# Mutations in a nanobody against an SHSP domain-containing protein

The target was an SHSP domain-containing protein from Fomitopsidaceae: MFMQRSSEQYTFCARVPKGLSTEMVTVYVKRGCRLAVVADAWHLEHDAHCKWEIGFTPGDVNLSAVHVLLDASGNLTLNVPRRGLVSEEHALPTFL

The starting nanobody, numbered sequentially along its chain, was: QVQLQESGGGLVQAGGSLRLSCAASGSISSINSRGWYRQAPGKEREFVAAINLNGGTLYADSVKGRFTISRDNAKNTVYLQMNSLKPEDTAVYYCAVRDLEDGGSRYWGQGTQVTVSS

Predicted complex (target, then binder):
Amino acid sequence: MFMQRSSEQYTFCARVPKGLSTEMVTVYVKRGCRLAVVADAWHLEHDAHCKWEIGFTPGDVNLSAVHVLLDASGNLTLNVPRRGLVSEEHALPTFL
Amino acid sequence: QVQLQESGGGLVQAGGSLRLSCAASGSISSINSRGWYRQAPGKEREFVAAINLNGGTLYADSVKGRFTISRDNAKNTVYLQMNSLKPEDTAVYYCAVRDLEDGGSRYWGQGTQVTVSS
Repeated sequence: MFMQRSSEQYTFCARVPKGLSTEMVTVYVKRGCRLAVVADAWHLEHDAHCKWEIGFTPGDVNLSAVHVLLDASGNLTLNVPRRGLVSEEHALPTFL
Repeated sequence: QVQLQESGGGLVQAGGSLRLSCAASGSISSINSRGWYRQAPGKEREFVAAINLNGGTLYADSVKGRFTISRDNAKNTVYLQMNSLKPEDTAVYYCAVRDLEDGGSRYWGQGTQVTVSS
């Protein structure tokens, strides 16, 4: 998973196996300003069980407004809106 | 330890309905996804339906439009509403849970028999 950053949002991009649909993607918020994303194919679990966890600086992002896109080619995009309350130099997300 | 208790199986005539329930207990995170599988005699276990934490659902093509998966998080229970049942739906039905916080471990119930007579 890689990241693009702007003043308005973080955009995270990953490849998942083809044939997954949005219904197989679970996104949830964890304590400590963390976001977890799981792509899980119940019939192909060993090939399609992908998990990412991303930590954010408190106050940097609006975790209630996260947007997930999964296209037919297996491109997963996660858009995380920023609040603008933290300086750009101190607001680097951490892959966990 | 995670424990899954299926119920609601039984004998039903073709065209009838059944509702399966599966209550989860033990040391599993409330952050989980739930599913149902089935196994007919002499066949491999096959996927039936799943529901993720966000309410997204997935169905096998053979049951789409006839079966509905739902969950009650307060009761830690998942349901499978089976309508328009066919003899081909005869199987042992297993519920499953995937814990999304422990690396995606999957736990299985003991199964409940569903028999659809013609």

All structures and effects on binding are a prediction model's estimates, presumably reasonable but never measured.

1. Here the mutations I31Y, L53F and N54D kept predicted binding about steady, and the starting design remained the reference, the best design so far. In CDR1, Y31 lay against target Y28 as isoleucine had, while in CDR2 the larger F53 reached target Y28 as well as T26. Binder positions 54 and 52 lost hydrogen bonds to the target backbone at V27 and E23, but binder E101 gained a salt bridge with target K30. Gains and losses may have cancelled.

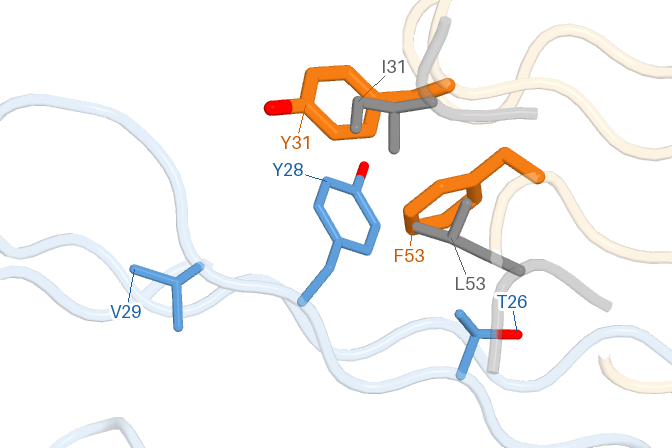
L53F and I31Y near target T26, Y28 and V29, with old side chains gray, new ones orange and target residues blue. Each close-up shows one of several predicted models, with close polar atoms joined by dashes; the discussion ignores those that don't recur across predictions.

2. Owing to S33E, L58P and R98I, the modelled complex weakened, and the mutant was discarded. In the reference, binder S33 and R98 both touched target W42, R98 formed a salt bridge with target D40, and binder L58 covered target M24. The mutant could not be placed reliably, but removing a positive charge and adding a negative one near that aspartate was plausibly costly.

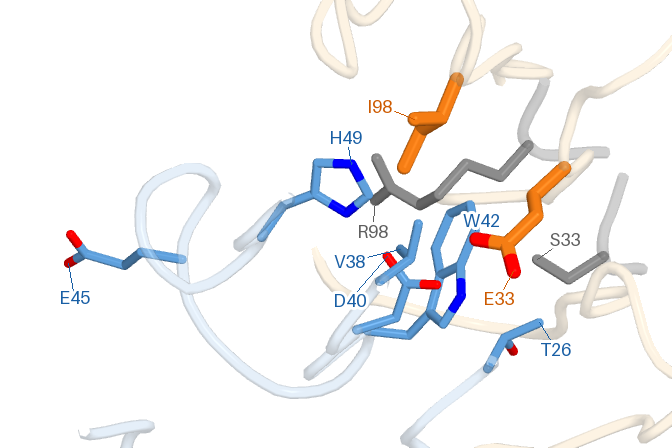
R98I and S33E with target D40, W42 and their neighbours.

3. The L53F, G56Y, R98N mutant was set against the reference, and its predicted binding was indistinguishable, so it was not kept. Binder N98 replaced the salt bridge to target D40 with a hydrogen bond and still touched target W42, while binder S33 gained hydrogen bonds to both. The new Y56 rested on target E23. The charge at binder position 98 thus seemed dispensable when other contacts compensated.

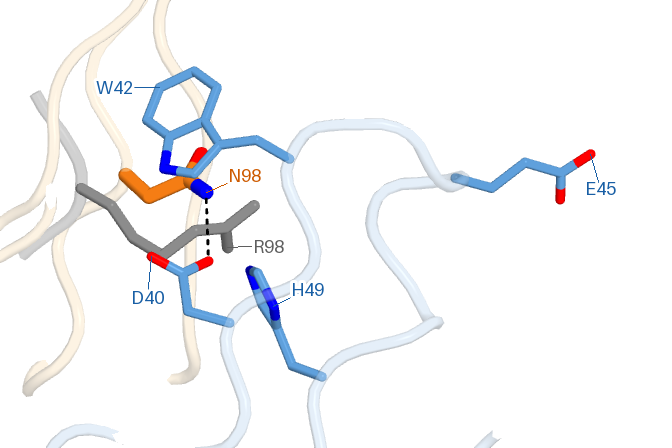
R98N with target D40, W42, E45 and H49.

4. A50N, T57P and L100S together counted as a loss for predicted binding and were dropped. Binder A50 had sat against target W42, and L100 in CDR3 had spanned target T26, Y28 and V38. No dependable pose emerged. Serine was probably too small to cover that strand surface, although crowding by asparagine or backbone strain from proline could also have contributed.

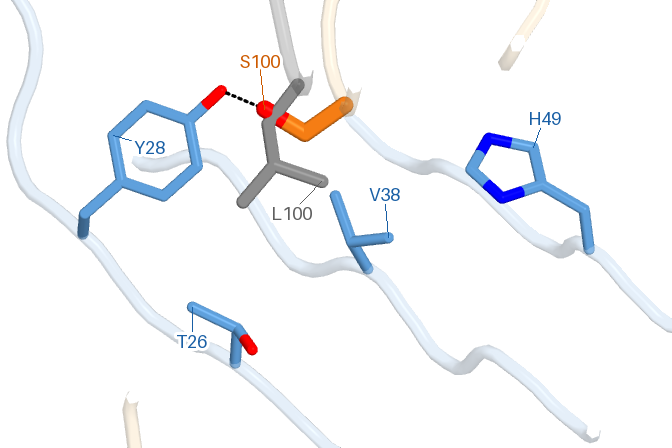
L100S with target T26, Y28, V38 and H49.

5. For the S33V, L58V, E101Y mutant, the upshot was about the same expected binding, and the reference stood. Binder V33 still touched target W42, V58 met both target M24 and W42, and Y101 settled against target Y28, which glutamate had only grazed. Meanwhile binder I31 left target Y28 and binder R98 left target W42, so packing appeared to have been merely redistributed.

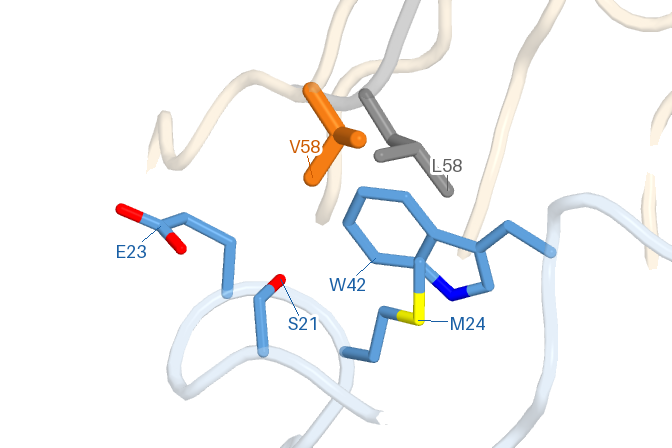
L58V with target S21, E23, M24 and W42.

6. N52L with E101W was evaluated for its effect on binding, and the prediction was unfavorable. The mutant had no trustworthy pose and was set aside. Binder N52 had hydrogen-bonded to the target backbone at E23 and V25, which a leucine side chain cannot do. Since mutant 5 had tolerated an aromatic residue at position 101, N52L was the likelier cause, though it was not tested alone.

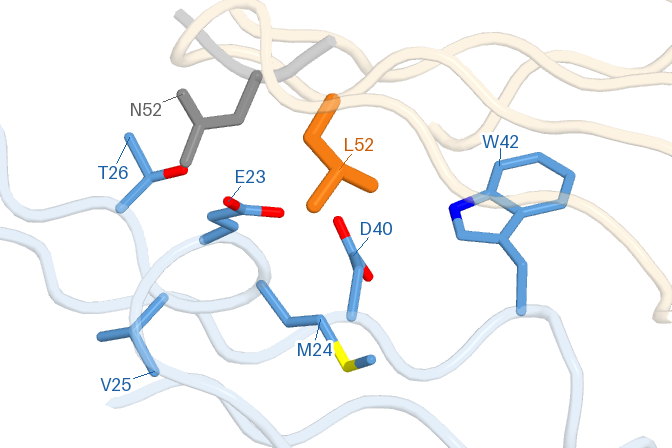
N52L with target E23, M24, V25 and T26.

7. Here R34Y and G103E raised predicted binding, and this mutant became the reference. Binder position 34 only skirted target W42, whether as arginine or tyrosine. In CDR3, E103 gave up the backbone hydrogen bond that glycine had made to target H49. No new contact appeared, so the contacts did not explain the improvement.

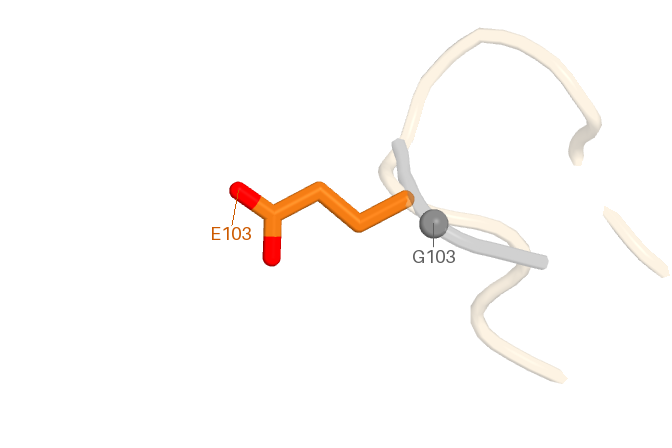
G103E, with no target residue near enough to be drawn.

8. Owing to N52D, L53I and L58I, the modelled complex weakened greatly, leaving the reference unchanged. Binder N52 had bonded to the backbone of target E23, while the two leucines had covered target T26, M24 and H43. The mutant's placement was uncertain. Aspartate lacks the amide's hydrogen-bond donor and would bring negative charge close to target E23, and the β-branched isoleucines may also have fitted less well.

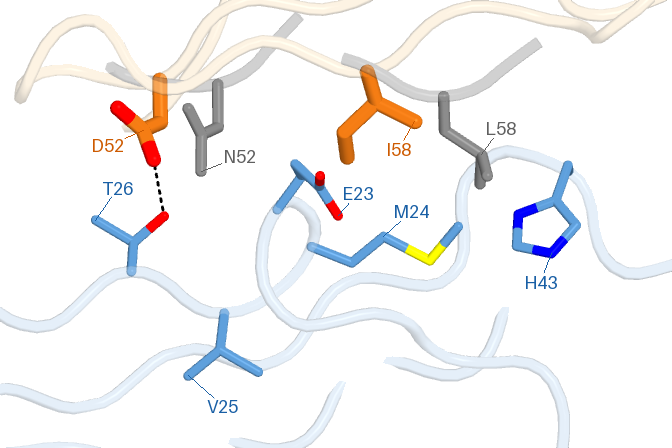
N52D and L58I with target E23, M24, T26 and H43.

9. The N54G, E103G, G104D mutant was compared with the reference, and its predicted binding was far superior. It became the new reference, with Y34 retained. Restoring binder G103 recovered the backbone hydrogen bond to target H49, whereas G54 and D104 hardly met the target. Elsewhere, binder N32 gained hydrogen bonds to target T26 and D40, and binder N52 gained one to target T26. Binder I31, L53 and L100 lost packing against target Y28, T26 and V38, respectively. Glycine's flexibility may have let the loops settle into this more polar arrangement, but no single mutation could be credited.

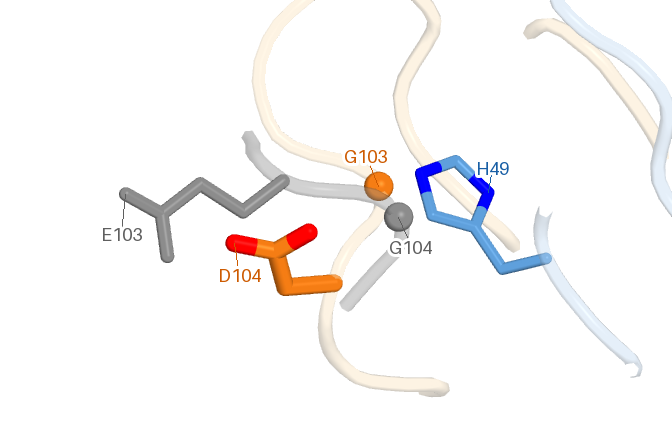
E103G and G104D near target H49, with the old binder laid onto the new pose.

10. T57S with V97T counted as a heavy loss for predicted binding and was rejected. Neither binder position made more than glancing contact before or after. However, binder N32 lost its hydrogen bonds to target T26 and D40, and binder N52 left target M24, while binder I31 and L100 regained target Y28 and V38. This partial reversal of the preceding rearrangement suggested that the polar contacts were worth more than the recovered packing.

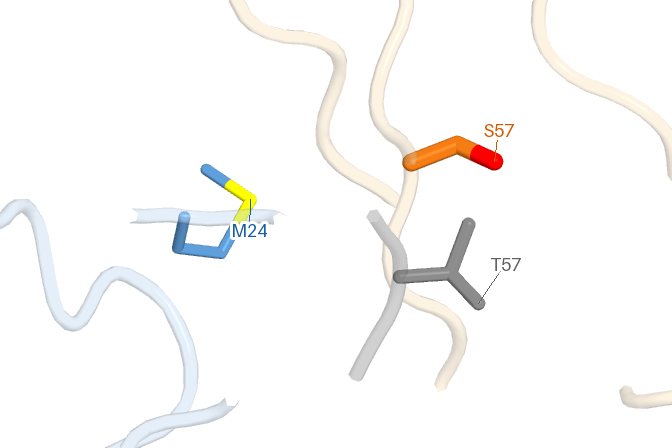
T57S beside target M24.

11. For the G35L, G56S, L100S mutant, the result was much poorer expected binding, and nothing was carried forward. Binder L100 had covered target T26 and Y28, and the glycines had lain at the fringe of target W42, E23 and M24. Without a reliable pose, lost hydrophobic cover was one plausible cause, as in mutant 4. Adding side chains where glycine had none was another.

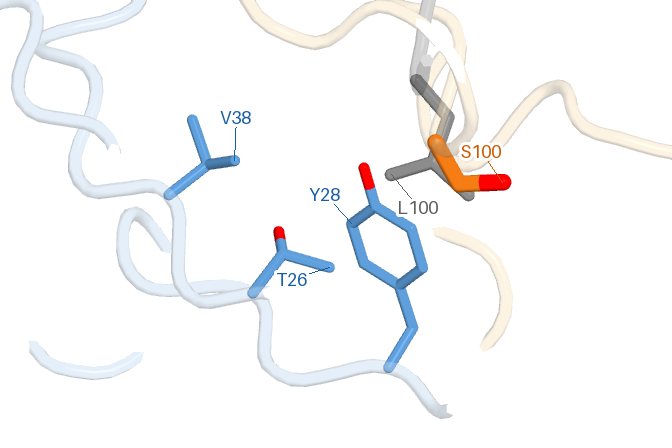
L100S with target T26, Y28 and V38.

12. The combination of N32Q, G54Y and L100D was assessed, and the binding prediction was strongly unfavorable, so the reference held. No convincing pose was found. The longer glutamine may have spoiled the bridge that binder N32 had made between target T26 and D40, while aspartate put a charge where leucine had met target Y28. Tyrosine also removed glycine's backbone freedom from CDR2.

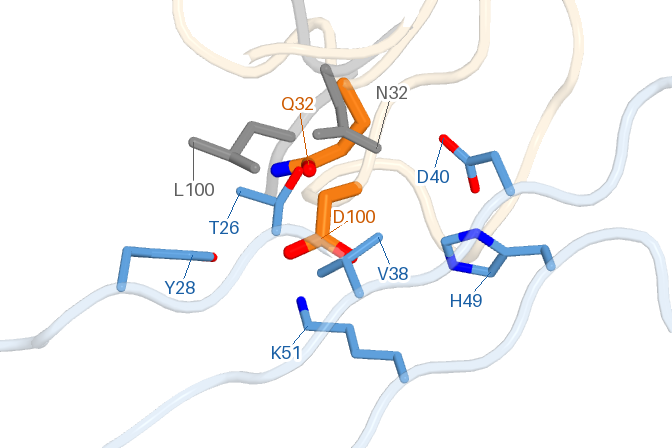
L100D and N32Q near target T26, Y28 and D40, with the mutant laid onto the earlier design's pose.

13. Here V97D and L100Y sharply lowered predicted binding, and both were dropped. The mutant could not be positioned with confidence. Tyrosine may have been the wrong shape for the leucine's place on target T26 and Y28. Binder V97 had scarcely reached target W42, so any harm from a charge there was perhaps indirect, through the base of CDR3.

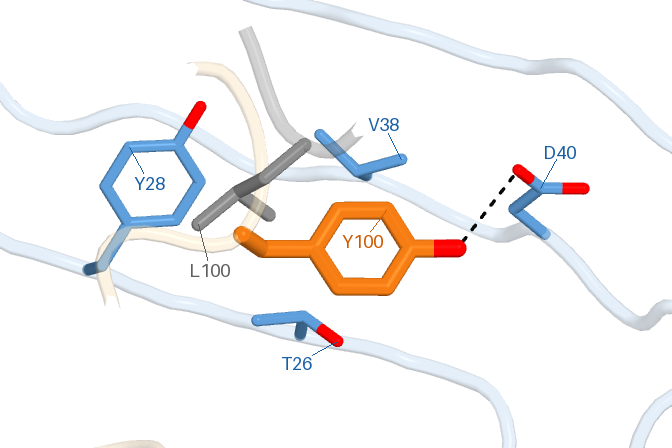
L100Y with target T26, Y28, V38 and D40.

14. Owing to N52E and R98K, the computed complex became much weaker and lacked a dependable pose, so the reference stayed. Binder N52 had bonded to target T26 and the E23 backbone while touching M24, and a longer, charged glutamate probably could not do the same. Lysine kept the charge of binder R98 but lacked its flat guanidinium group, which may have helped it lie against target D40, W42 and H49.

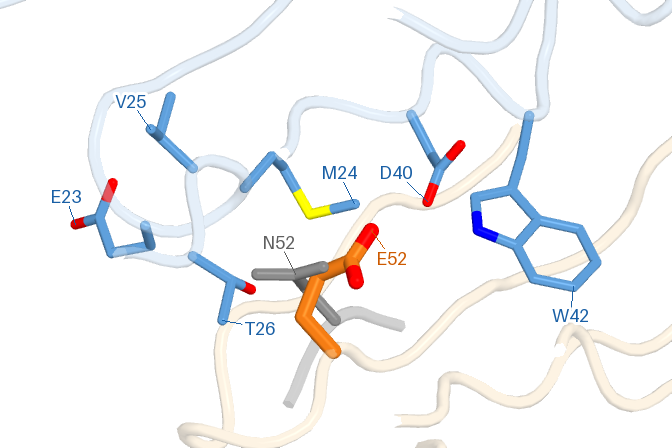
N52E with target E23, M24, V25 and T26.

15. The Y34F, A96I mutant was set against the reference and rejected, its predicted binding being far inferior. Binder A96 had directly adjoined target W42, so the bulkier isoleucine may have taken space that the indole ring needed. Binder Y34 had made little contact, but with no reliable pose, a role for its hydroxyl could not be excluded.

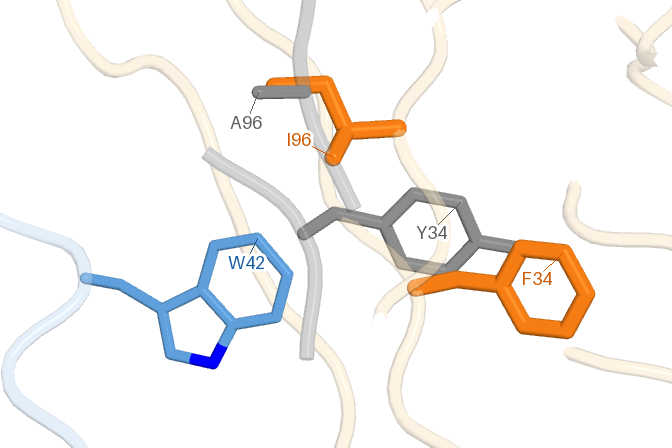
A96I and Y34F with target W42.

16. R98G with G103Y amounted to a large loss in expected binding and was not kept. Glycine removed the binder side chain that had lain against target D40, W42 and H49. Tyrosine may also have disturbed the backbone bond from binder position 103 to target H49, although mutant 7 had improved despite losing it. The pose was too uncertain to show either effect.

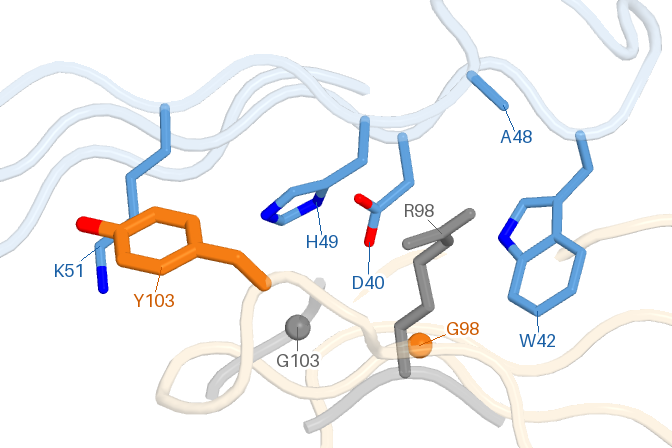
G103Y and R98G near target D40, W42 and H49, with the mutant laid onto the earlier design's pose.

The best design overall was mutant 9, which carried R34Y, N54G and G104D relative to the start: QVQLQESGGGLVQAGGSLRLSCAASGSISSINSYGWYRQAPGKEREFVAAINLGGGTLYADSVKGRFTISRDNAKNTVYLQMNSLKPEDTAVYYCAVRDLEDGDSRYWGQGTQVTVSS

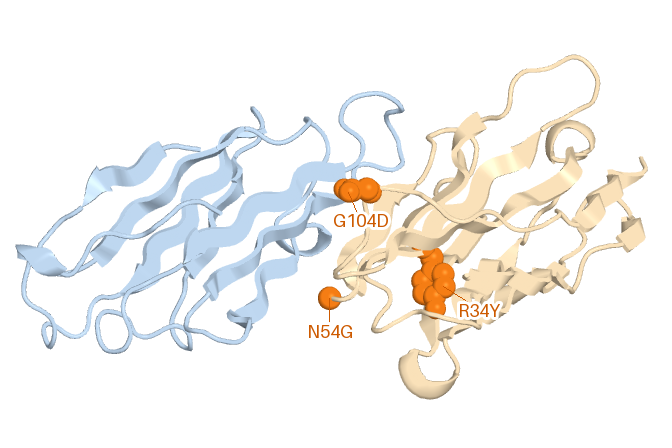
The final complex, with the target pale blue, the binder pale orange and side chains that differ from the start as orange spheres.

This design was predicted to bind far better than the starting nanobody, through an interface modelled with moderate confidence. The predictions favored enclosing target W42 with the binder's aromatic Y37 and F47, small S33, A50 and A96, and long R98 and R106. They also favored aliphatic cover, from binder L100 on target T26 and Y28 and from binder L58 on target M24 and H43. The preferred polar groups were short and neutral: binder N32 bridged target T26 and D40, and binder N52 linked target T26 to the E23 backbone. Binder E101 and G103 added backbone bonds to target K51 and H49.

The predictions disfavored mutants that replaced binder N52 or L100, enlarged the alanines beside target W42, or put acidic side chains at binder positions 33 or 52, near the target's own carboxylates. At binder position 98, only asparagine appeared in a tolerated mutant. Because mutations always came in groups, these preferences remain inferences. Positions that hardly touched the target accompanied large predicted changes in both directions, so they should not be assumed safe to alter.